Biochemist: The site centres on a tyrosine, on a strand of the target, a SUKH-3 domain-containing protein from Paenibacillaceae. Our binder is an antibody Fv, numbered sequentially along each chain.

The target is: MSKETLKILRDSGWYEGRSIDIKEIEENLERLGYIVFPEVKNFLKEFGNLVIEDSINDETHNTSIRFTNYDNCGSFKSEEKYAGESLVPVGMIDSGYLVLFVSESGKVYCSTGKLGDNSIEAWENLISGGGGKPWGNF

The starting design is: VH: QVQLQQSGAELVKPGASVKLSCKASGYTFTSAFMNWVRQRPEQGLEWIGWIFPLVGRTQYNEKFKGKATLTTDTSSSTAYMQLSRLTSEDSAVYFCARLLPGSGFDYWGQGTLVTVSA VL: DIVMTQSPATLSVTPGDRVSLSCRASQSINRRVHWYQQKSHESPRLLIKYASTLVSGIPSRFSGSGSGSDFTLSINSVEPEDVGVYYCQNDTNGISTFGAGTKLELK

Computed backbone of the complex, before any changes:
């Protein structure tokens, strides 16, 4: 990751080797019918429960959102069709406009497309890059 | 060539409901947010809410919860707003406006005049 | 909710004037302010996004500045076609709030 992306993540409380207790997050996801795949657990342990103030893009990214706020949206079947695999919602990015997903294989998506093949690539693309690739261009 | 074409003016009685439409063209309808904005006579802009058509997710201004209901028909690239239990205070021009993530409201419809008269 | 306060309510100008329109947020919103122009009987038009980024196709006489809670839209040489109402908008957390507007009119 670039120095700029690392600084933004560290200012939010992330650090290399971070591993939080995700019991409550897992229980909420399972209550909503999601399978919390191993790659999703790895993402949540490292990046869960953060409020990231992205001063480069003037956005806030939040991985501490209680998922009861998704009850109005129903399923994410359209996003899963575009991704070609199961997706688990893990947060909200772009100040609450976009849902952040981690797939069964550990790829990272948002409501409009793919952010990266892993969390490192995804944060770099979101914060210091031009964003992700739209659905159908990956 | 992004265009947002709104439905025609409405004249209705108090207590009625109306359903306004906003037909989008020139972009991928499901990839952007559709916002609705009210402007009462000689007043400013009031945000009503948005819908994200890909999944039907909505966000409302608290003032308009119970008054406005946002929906879409993705097969026709059309956004709808239903306004219920209309009163004279709901007489206004109603705009739809597109939001791409990371931008402001870059394209607006022409507005639909709703007149609520006894 | 974040309140956006615009001043002045009305600004009377002569073509060629340099003008500044103020927008103040009730709390810090970083640079999350967008500016719109609405001419009589027209839809609003986006001018500036994120406090200072000029939208493609907008004349370079328009500029925006500020961060935190105090923001300014400037027109460095007003033209007669600039008559209209100017709105600032915040959309922090996906919740949009508009200011009440500044009416720009010719003397």
């Amino acid at each position: 990751m670039s120095k700029e992306t690392l600084k933004i993540l560290r200012d939010s409380g992330w650090y290399e080797g971070r591993s939080i207790d995700i019991k409550e997050i897992e229980e909420n996801l399972e209550r909503l019918g999601y399978i919390v795949f191993p790659e999703v657990k790895n993402f949540l342990k490292e990046f869960g429960n953060l409020v990231i103030e992205d001063s480069i893009n003037d956005e806030t990214h939040n991985t501490s959102i209680r998922f009861t706020n998704y009850d109005n949206c129903g399923s994410f079947k359209s996003e899963e069709k575009y991704a070609g695999e199961s997706l688990v919602p893990v947060g909200m990015i772009d100040s609450g406009y976009l849902v952040l997903f981690v797939s069964e294989s550990g790829k990272v998506y948002c409501s409009t497309g793919k952010l990266g093949d892993n969390s490192i690539e995804a944060w770099e693309n979101l914060i210091s890059g031009g964003g992700g690739k739209p659905w159908g261009n990956f | 060539q992004v265009q947002l074409q709104q439905s025609g003016a409405e004249l209705v009685k108090p207590g009625a409901s109306v359903k306004l439409s906003c037909k989008a063209s020139g972009y991928t309808f499901t990839s952007a947010f559709m916002n609705w904005v009210r402007q009462r006579p000689e007043q400013g802009l009031e945000w009503i809410g948005w819908i994200f058509p890909l999944v039907g997710r909505t966000q409302y201004n608290e003032k308009f919860k119970g008054k406005a209901t946002l929906t879409t028909d993705t097969s026709s690239s059309t956004a709808y707003m239903q306004l219920s239990r209309l009163t004279s205070e709901d007489s206004a021009v109603y705009f739809c406006a597109r939001l791409l993530p990371g931008s402001g409201f870059d394209y607006w419809g022409q507005g639909t005049l709703v007149t609520v008269s006894a | 909710d974040i309140v956006m306060t615009q001043s002045p309510a009305t600004l009377s100008v002569t073509p060629g004037d340099r003008v500044s329109l103020s927008c103040r947020a009730s709390q810090s919103i970083n640079r999350r302010v967008h500016w719109y122009q609405q001419k009589s009987h027209e839809s609003p038009r986006l001018l500036i996004k994120y406090a200072s980024t000029l939208v493609s196709g907008i004349p370079s006489r328009f500029s925006g500045s500020g961060s935190g809670s105090d923001f300014t839209l400037s027109i460095n040489s007003v033209e007669p076609e600039d008559v209209g109402v100017y709105y600032c908008q915040n959309d922090t957390n996906g919740i949009s709030t508009f200011g009440a507007g500044t009416k720009l009119e010719l003397k």

What surrounds that tyrosine?

Structural biologist: Every structure and binding change here comes from computation, with nothing measured at the bench. The target's Tyr97 lies against VH Phe33, Trp50 and Leu99 and hydrogen-bonds to VL Asp91. To one side, CDR-H2 covers the target's Ser111, Thr112 and Trp135. To the other, VL Arg31 and Arg32 pair with its Asp58 and Glu59.

Biochemist: Does the mutant with VH Phe33 to Gly and VL Ser96 to Gly bind more tightly than the starting design?

Structural biologist: No, less tightly by prediction, so the start remains the running best. Phe33 in CDR-H1 rests on the target's Tyr97 and Leu98, while Ser96 only grazes Tyr97. The mutant has no reliable pose. Removing the ring plausibly leaves a hole, but the two mutations aren't separated.

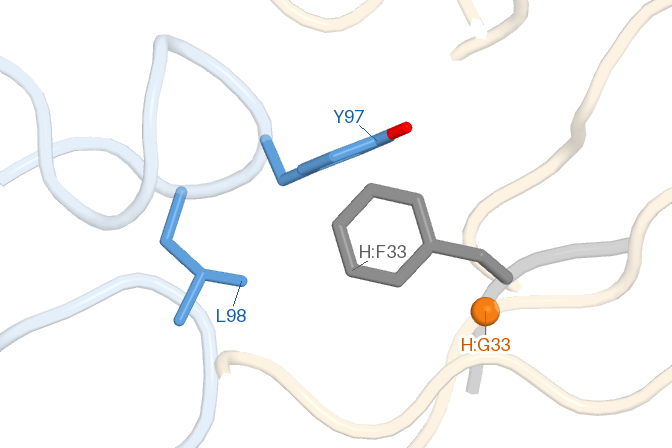
VH Phe33 to Gly beside target Tyr97 and Leu98, with the old side chain gray, the new one orange and target residues blue. Throughout, dashed lines are the polar contacts of just the one model drawn; the text counts only contacts that most of the models share.

Biochemist: Is the effect of VL Val33 to Leu with VL Thr92 to Val positive, negative or null?

Structural biologist: Positive for predicted affinity, and both carry forward. Neither original residue holds a steady contact, and afterwards only Val92 brushes the target's Ser95. Elsewhere, VH Val55 gains the target's Ser78 and Glu79, VH Arg57 gains Val99, and VH Pro101 leaves Leu98. Any benefit is probably indirect.

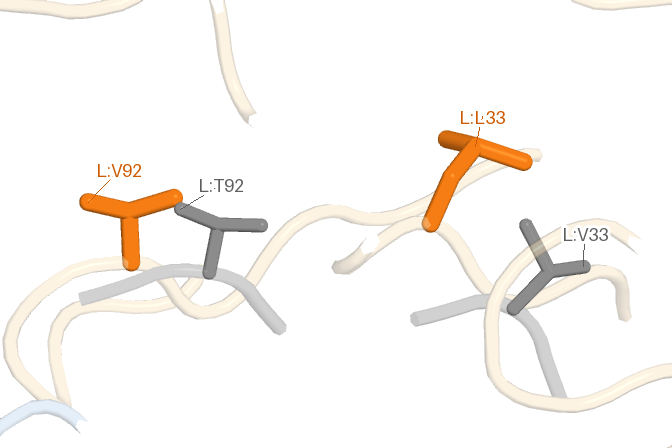
VL Thr92 to Val and Val33 to Leu, with no target residue near enough to draw.

Biochemist: What's the binding outcome of VH Leu54 to Asp with VL Gly94 to Phe?

Structural biologist: A large predicted reduction, with no dependable pose. Leu54 lies on the target's Tyr82 and Trp135, an aromatic patch ill suited to a charge. Gly94 in CDR-L3 makes a backbone hydrogen bond with the target's Ser95, which a bulky ring could disturb. Either might be responsible.

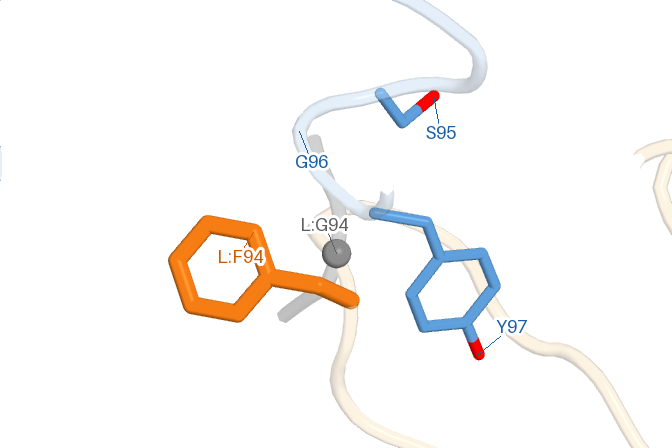
VL Gly94 to Phe near target Ser95, Gly96 and Tyr97.

Biochemist: Would you expect VH Trp50 to Met with VL Arg31 to Tyr to destabilise the complex?

Structural biologist: Yes, probably severely, and no trustworthy pose emerges. Methionine lacks the broad face that Trp50 presents to the target's Tyr97, and tyrosine cannot replace Arg31's salt bridge to Asp58. I can't apportion the loss.

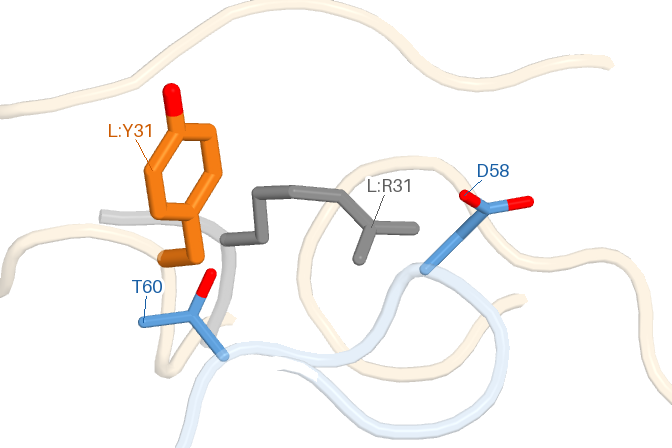
VL Arg31 to Tyr near target Asp58 and Thr60.

Biochemist: Does VH Val55 to Leu bind more tightly than the running best?

Structural biologist: No, it is predicted to bind less tightly. Both side chains touch the target's helical Ser78 and Glu79. But with leucine, VH Phe52 loses the target's Ser111, and VH Arg57 loses Val99 and its hydrogen bond to the Tyr97 backbone. The longer side chain may nudge CDR-H2 out of place.

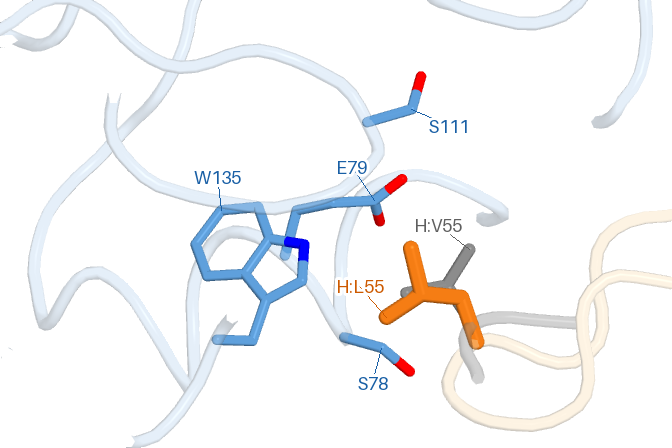
VH Val55 to Leu among target Ser78, Glu79, Ser111 and Trp135.

Biochemist: Which way does VH Arg57 to Lys move affinity?

Structural biologist: The predicted effect is strongly negative. Arg57 lies against the target's Cys73 and Val99 and hydrogen-bonds to the Tyr97 backbone, whereas lysine gives no convincing pose. Since the charge is kept, I infer that arginine's reach and flat, hydrogen-bonding guanidinium matter.

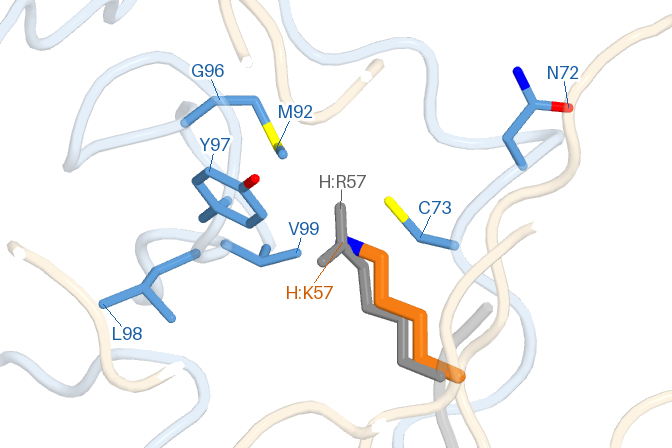
VH Arg57 to Lys near target Cys73, Tyr97 and Val99.

Biochemist: What comes of VL Asn30 to Phe with VL Asp91 to Leu?

Structural biologist: A reduction in modelled binding. Phe30 gives up Asn30's hydrogen bond to the target's Glu53. Leu91 still touches Tyr97 and makes a backbone hydrogen bond to Ser95, but cannot hydrogen-bond to the tyrosine as aspartate does. The pose shifts, VH Arg57 moves to the target's Ser75 and Glu79, and VL Arg31 loses its salt bridge, so the cause is hard to isolate.

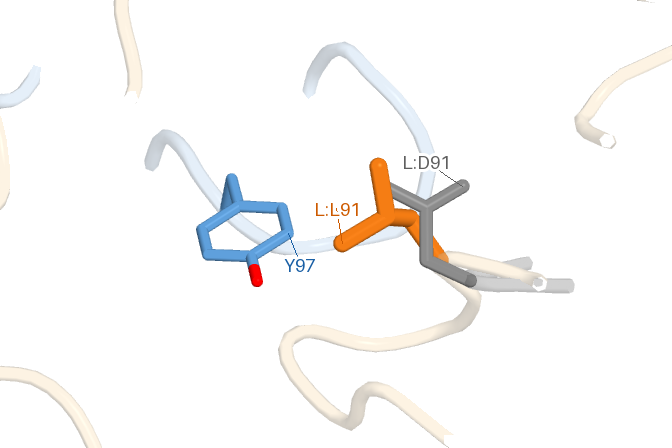
VL Asp91 to Leu beside target Tyr97.

Biochemist: Would VH Pro101 to Leu with VL Asn30 to Gly destabilise the complex?

Structural biologist: No, it is likely stabilised, and both join the running best. Pro101 in CDR-H3 only skims the target's Asp94, whereas leucine settles onto Tyr97 and Leu98. Gly30 drops the Glu53 hydrogen bond, and the salt bridges from VL Arg31 and Arg32 go too. Added hydrophobic packing may outweigh those losses, though this pair alone can't establish that.

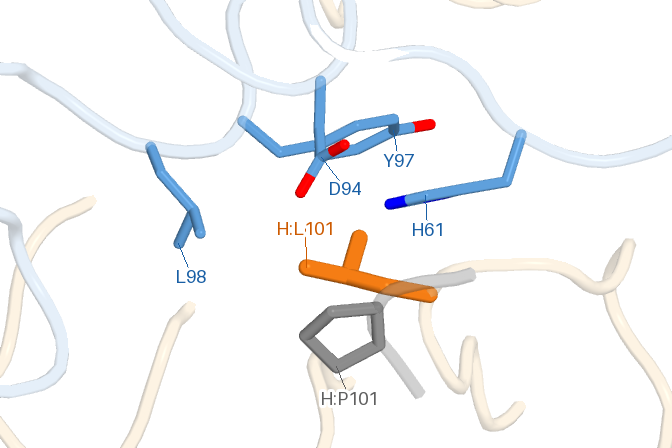
VH Pro101 to Leu near target Asp94, Tyr97 and Leu98.

Biochemist: Does VH Leu101 to Tyr tighten binding?

Structural biologist: No, predicted binding is much weaker. Tyrosine keeps the target's Leu98 but trades Tyr97 for Asp94, and VH Arg57 loses Val99. The ring seems not to fit where leucine does.

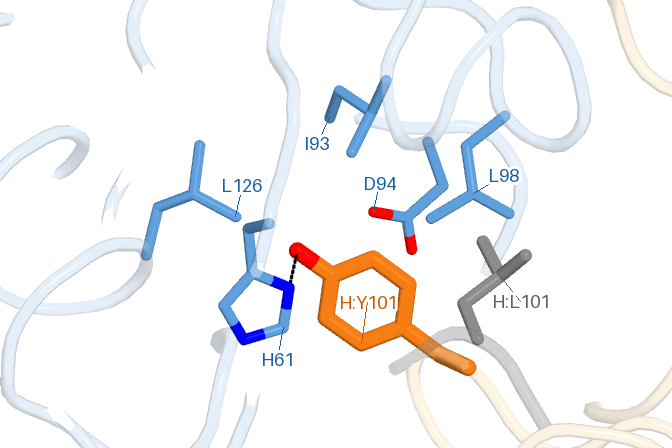
VH Leu101 to Tyr near target Asp94 and Leu98, with the old binder laid onto the new pose.

Biochemist: And the effect of VH Phe33 to Tyr with VH Leu101 to Pro?

Structural biologist: Strongly negative in the prediction, with no settled pose. Both original residues cover the target's Tyr97 and Leu98. Restoring proline probably sacrifices packing, and the new hydroxyl may be awkward in that hydrophobic spot, but their shares are unknown.

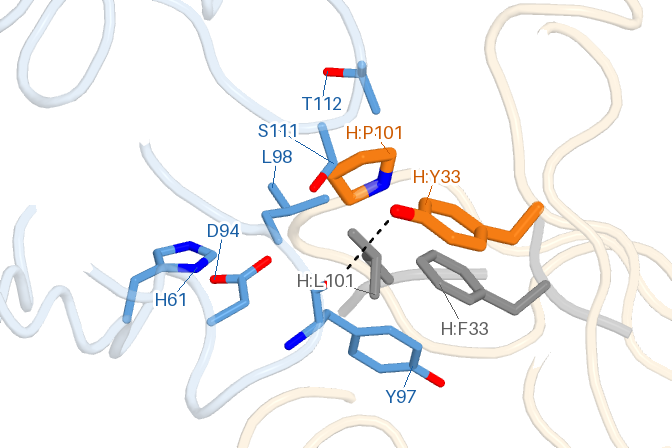
VH Phe33 to Tyr and Leu101 to Pro around target Tyr97 and Leu98.

Biochemist: What's the outcome of VH Leu101 to Phe?

Structural biologist: A large reduction in expected binding. Like tyrosine, phenylalanine touches the target's Asp94 and Leu98 and misses Tyr97. VL Lys49 gains a salt bridge to Glu59, while VH Phe52 loses Ser111. With both aromatics faring badly, ring shape looks a likelier problem than the hydroxyl.

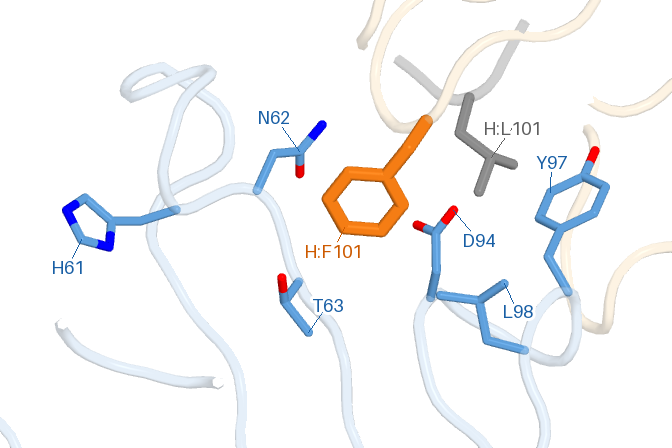
VH Leu101 to Phe near target Asp94, Tyr97 and Leu98.

Biochemist: Would you expect VL Tyr50 to Arg to destabilise the complex?

Structural biologist: Yes, it likely does. Tyr50 in CDR-L2 lies across the target's Glu59 and Thr60. Arginine touches only Glu59 and forms no salt bridge, which suggests that a nearby opposite charge doesn't make up for the ring's packing.

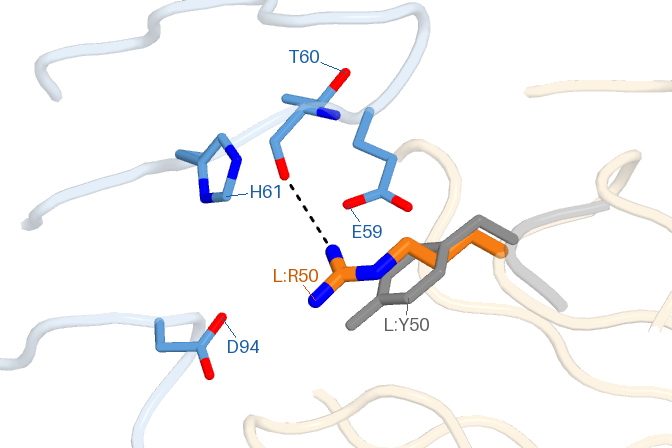
VL Tyr50 to Arg near target Glu59 and Thr60.

Biochemist: Does VH Gly102 to Leu bind more tightly than the running best?

Structural biologist: No, far less tightly by prediction. Gly102 hardly reaches the target's His61, and the mutant has no reliable pose. There may be no room for leucine, or CDR-H3 may need glycine's backbone freedom.

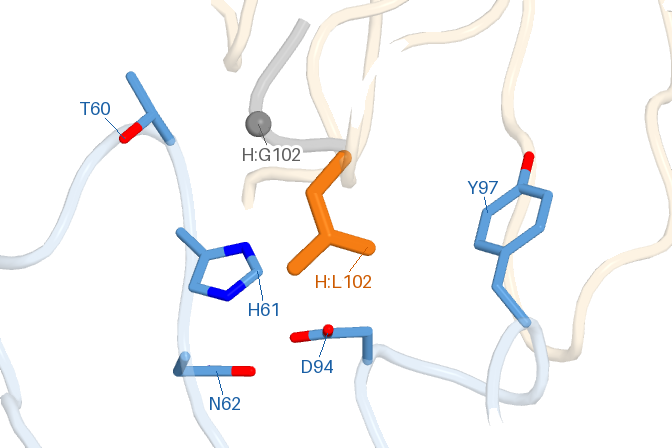
VH Gly102 to Leu near target His61, with the mutant laid onto the earlier design's pose.

Biochemist: Is VL Val55 to Ile positive, negative or null?

Structural biologist: Positive for predicted affinity, and it enters the running best. Neither residue at this CDR-L2 position steadily touches the target, so the contacts don't explain the gain.

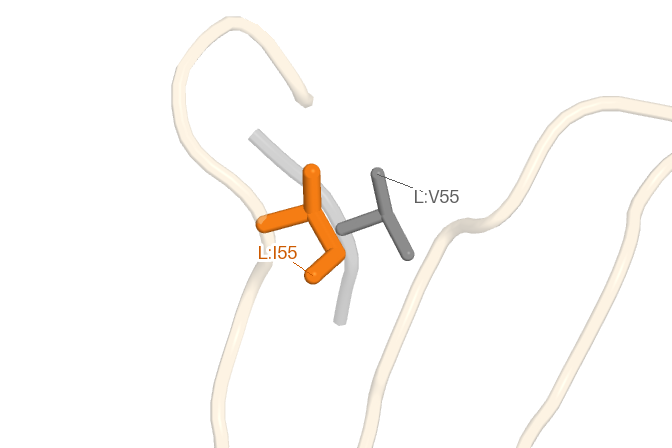
VL Val55 to Ile, with no target residue near enough to draw.

Biochemist: How does binding fare with VH Leu99 to Tyr and VL Tyr50 to His?

Structural biologist: A large reduction is predicted. Tyr99 keeps leucine's contact with the target's Tyr97 and adds a hydrogen bond to Asp94, but VH Leu101 loses Tyr97. Tyr50, now resting on the target's Asp58, becomes a histidine that just grazes Glu59. Crowding in CDR-H3 and lost VL packing could both contribute.

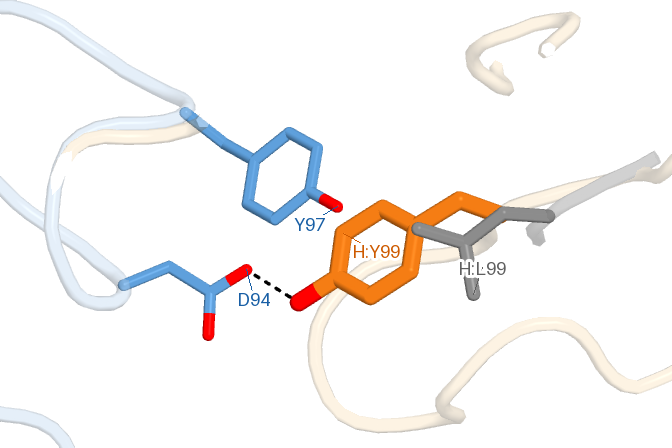
VH Leu99 to Tyr beside target Asp94 and Tyr97.

Biochemist: Would VH Val55 to Phe with VH Leu99 to Phe destabilise the complex?

Structural biologist: Yes, likely by a wide margin. Phe55 adds the target's Tyr82 and Trp135 to valine's contacts, and Phe99 still touches Tyr97. Yet the pose shifts, and Tyr97 loses both VH Leu101 and its hydrogen bond to VL Asp91. Either ring may be gaining room at the expense of the central fit.

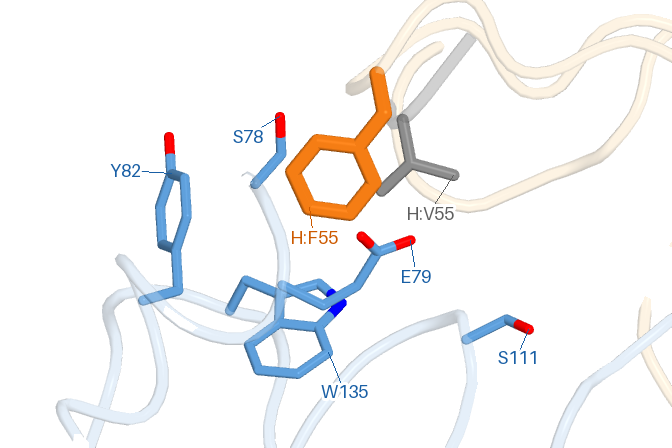
VH Val55 to Phe among target Ser78, Glu79, Tyr82 and Trp135.

Biochemist: Does VH Leu99 to Asp bind more tightly?

Structural biologist: No, predicted binding is far weaker, with no credible pose. A carboxylate replaces the hydrophobic side chain against the target's Tyr97, and burying that charge is probably costly.

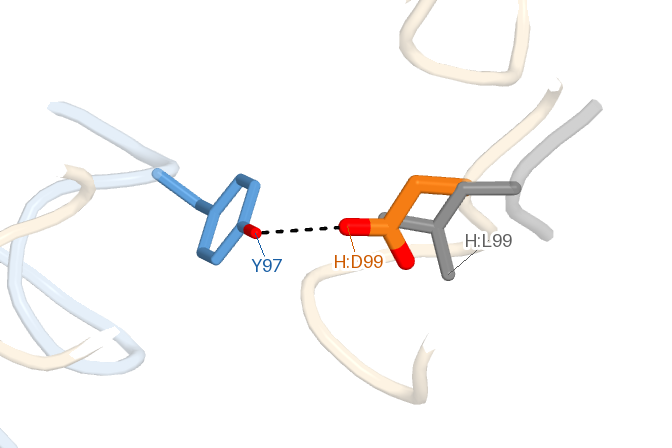
VH Leu99 to Asp beside target Tyr97.

Biochemist: Which design comes out best overall?

Structural biologist: The one carrying VH Pro101 to Leu, plus VL Asn30 to Gly, Val33 to Leu, Val55 to Ile and Thr92 to Val. Its interface is confidently modelled, and it is predicted to bind far better than the start.

Its sequence is: VH: QVQLQQSGAELVKPGASVKLSCKASGYTFTSAFMNWVRQRPEQGLEWIGWIFPLVGRTQYNEKFKGKATLTTDTSSSTAYMQLSRLTSEDSAVYFCARLLLGSGFDYWGQGTLVTVSA VL: DIVMTQSPATLSVTPGDRVSLSCRASQSIGRRLHWYQQKSHESPRLLIKYASTLISGIPSRFSGSGSGSDFTLSINSVEPEDVGVYYCQNDVNGISTFGAGTKLELK

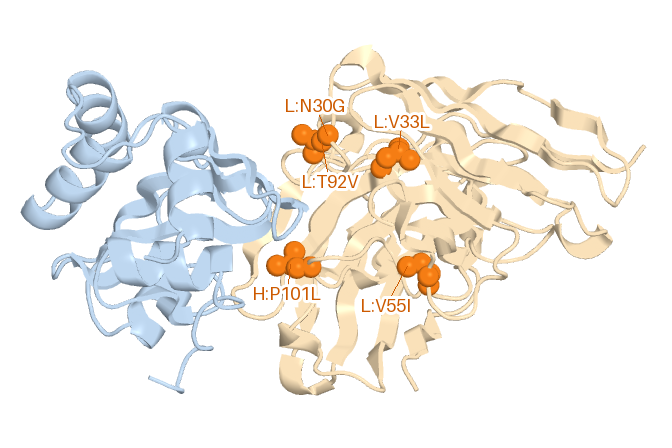
The whole final complex, with the target pale blue, the binder pale orange and side chains that differ from the start as orange spheres.

Biochemist: So what does this target want from a binder?

Structural biologist: The predictions favor a snug hydrophobic enclosure of its Tyr97 and Leu98, with aromatics at VH 33 and 50, leucines at VH 99 and 101, and VL Asp91 hydrogen-bonding to the tyrosine. In CDR-H2 they favor Phe52 and Leu54 over the target's Ser111, Thr112 and Trp135, a compact valine at VH 55, and arginine at VH 57, which finally hydrogen-bonds to the target's Tyr70. In VL, Arg32 and Tyr50 meet the acidic Asp58 and Glu59, while the backbone of Asn93 and Gly94 pairs with the target's Ser95.

The predictions disfavor rings at VH 101, charge at VH 99, leucine at VH 55 or 102, lysine at VH 57 and arginine at VL 50. Rings at VH 55 and 99 look unpromising too, though they appear only in paired mutations. Extra contacts seem to be worth little when they loosen the fit around Tyr97.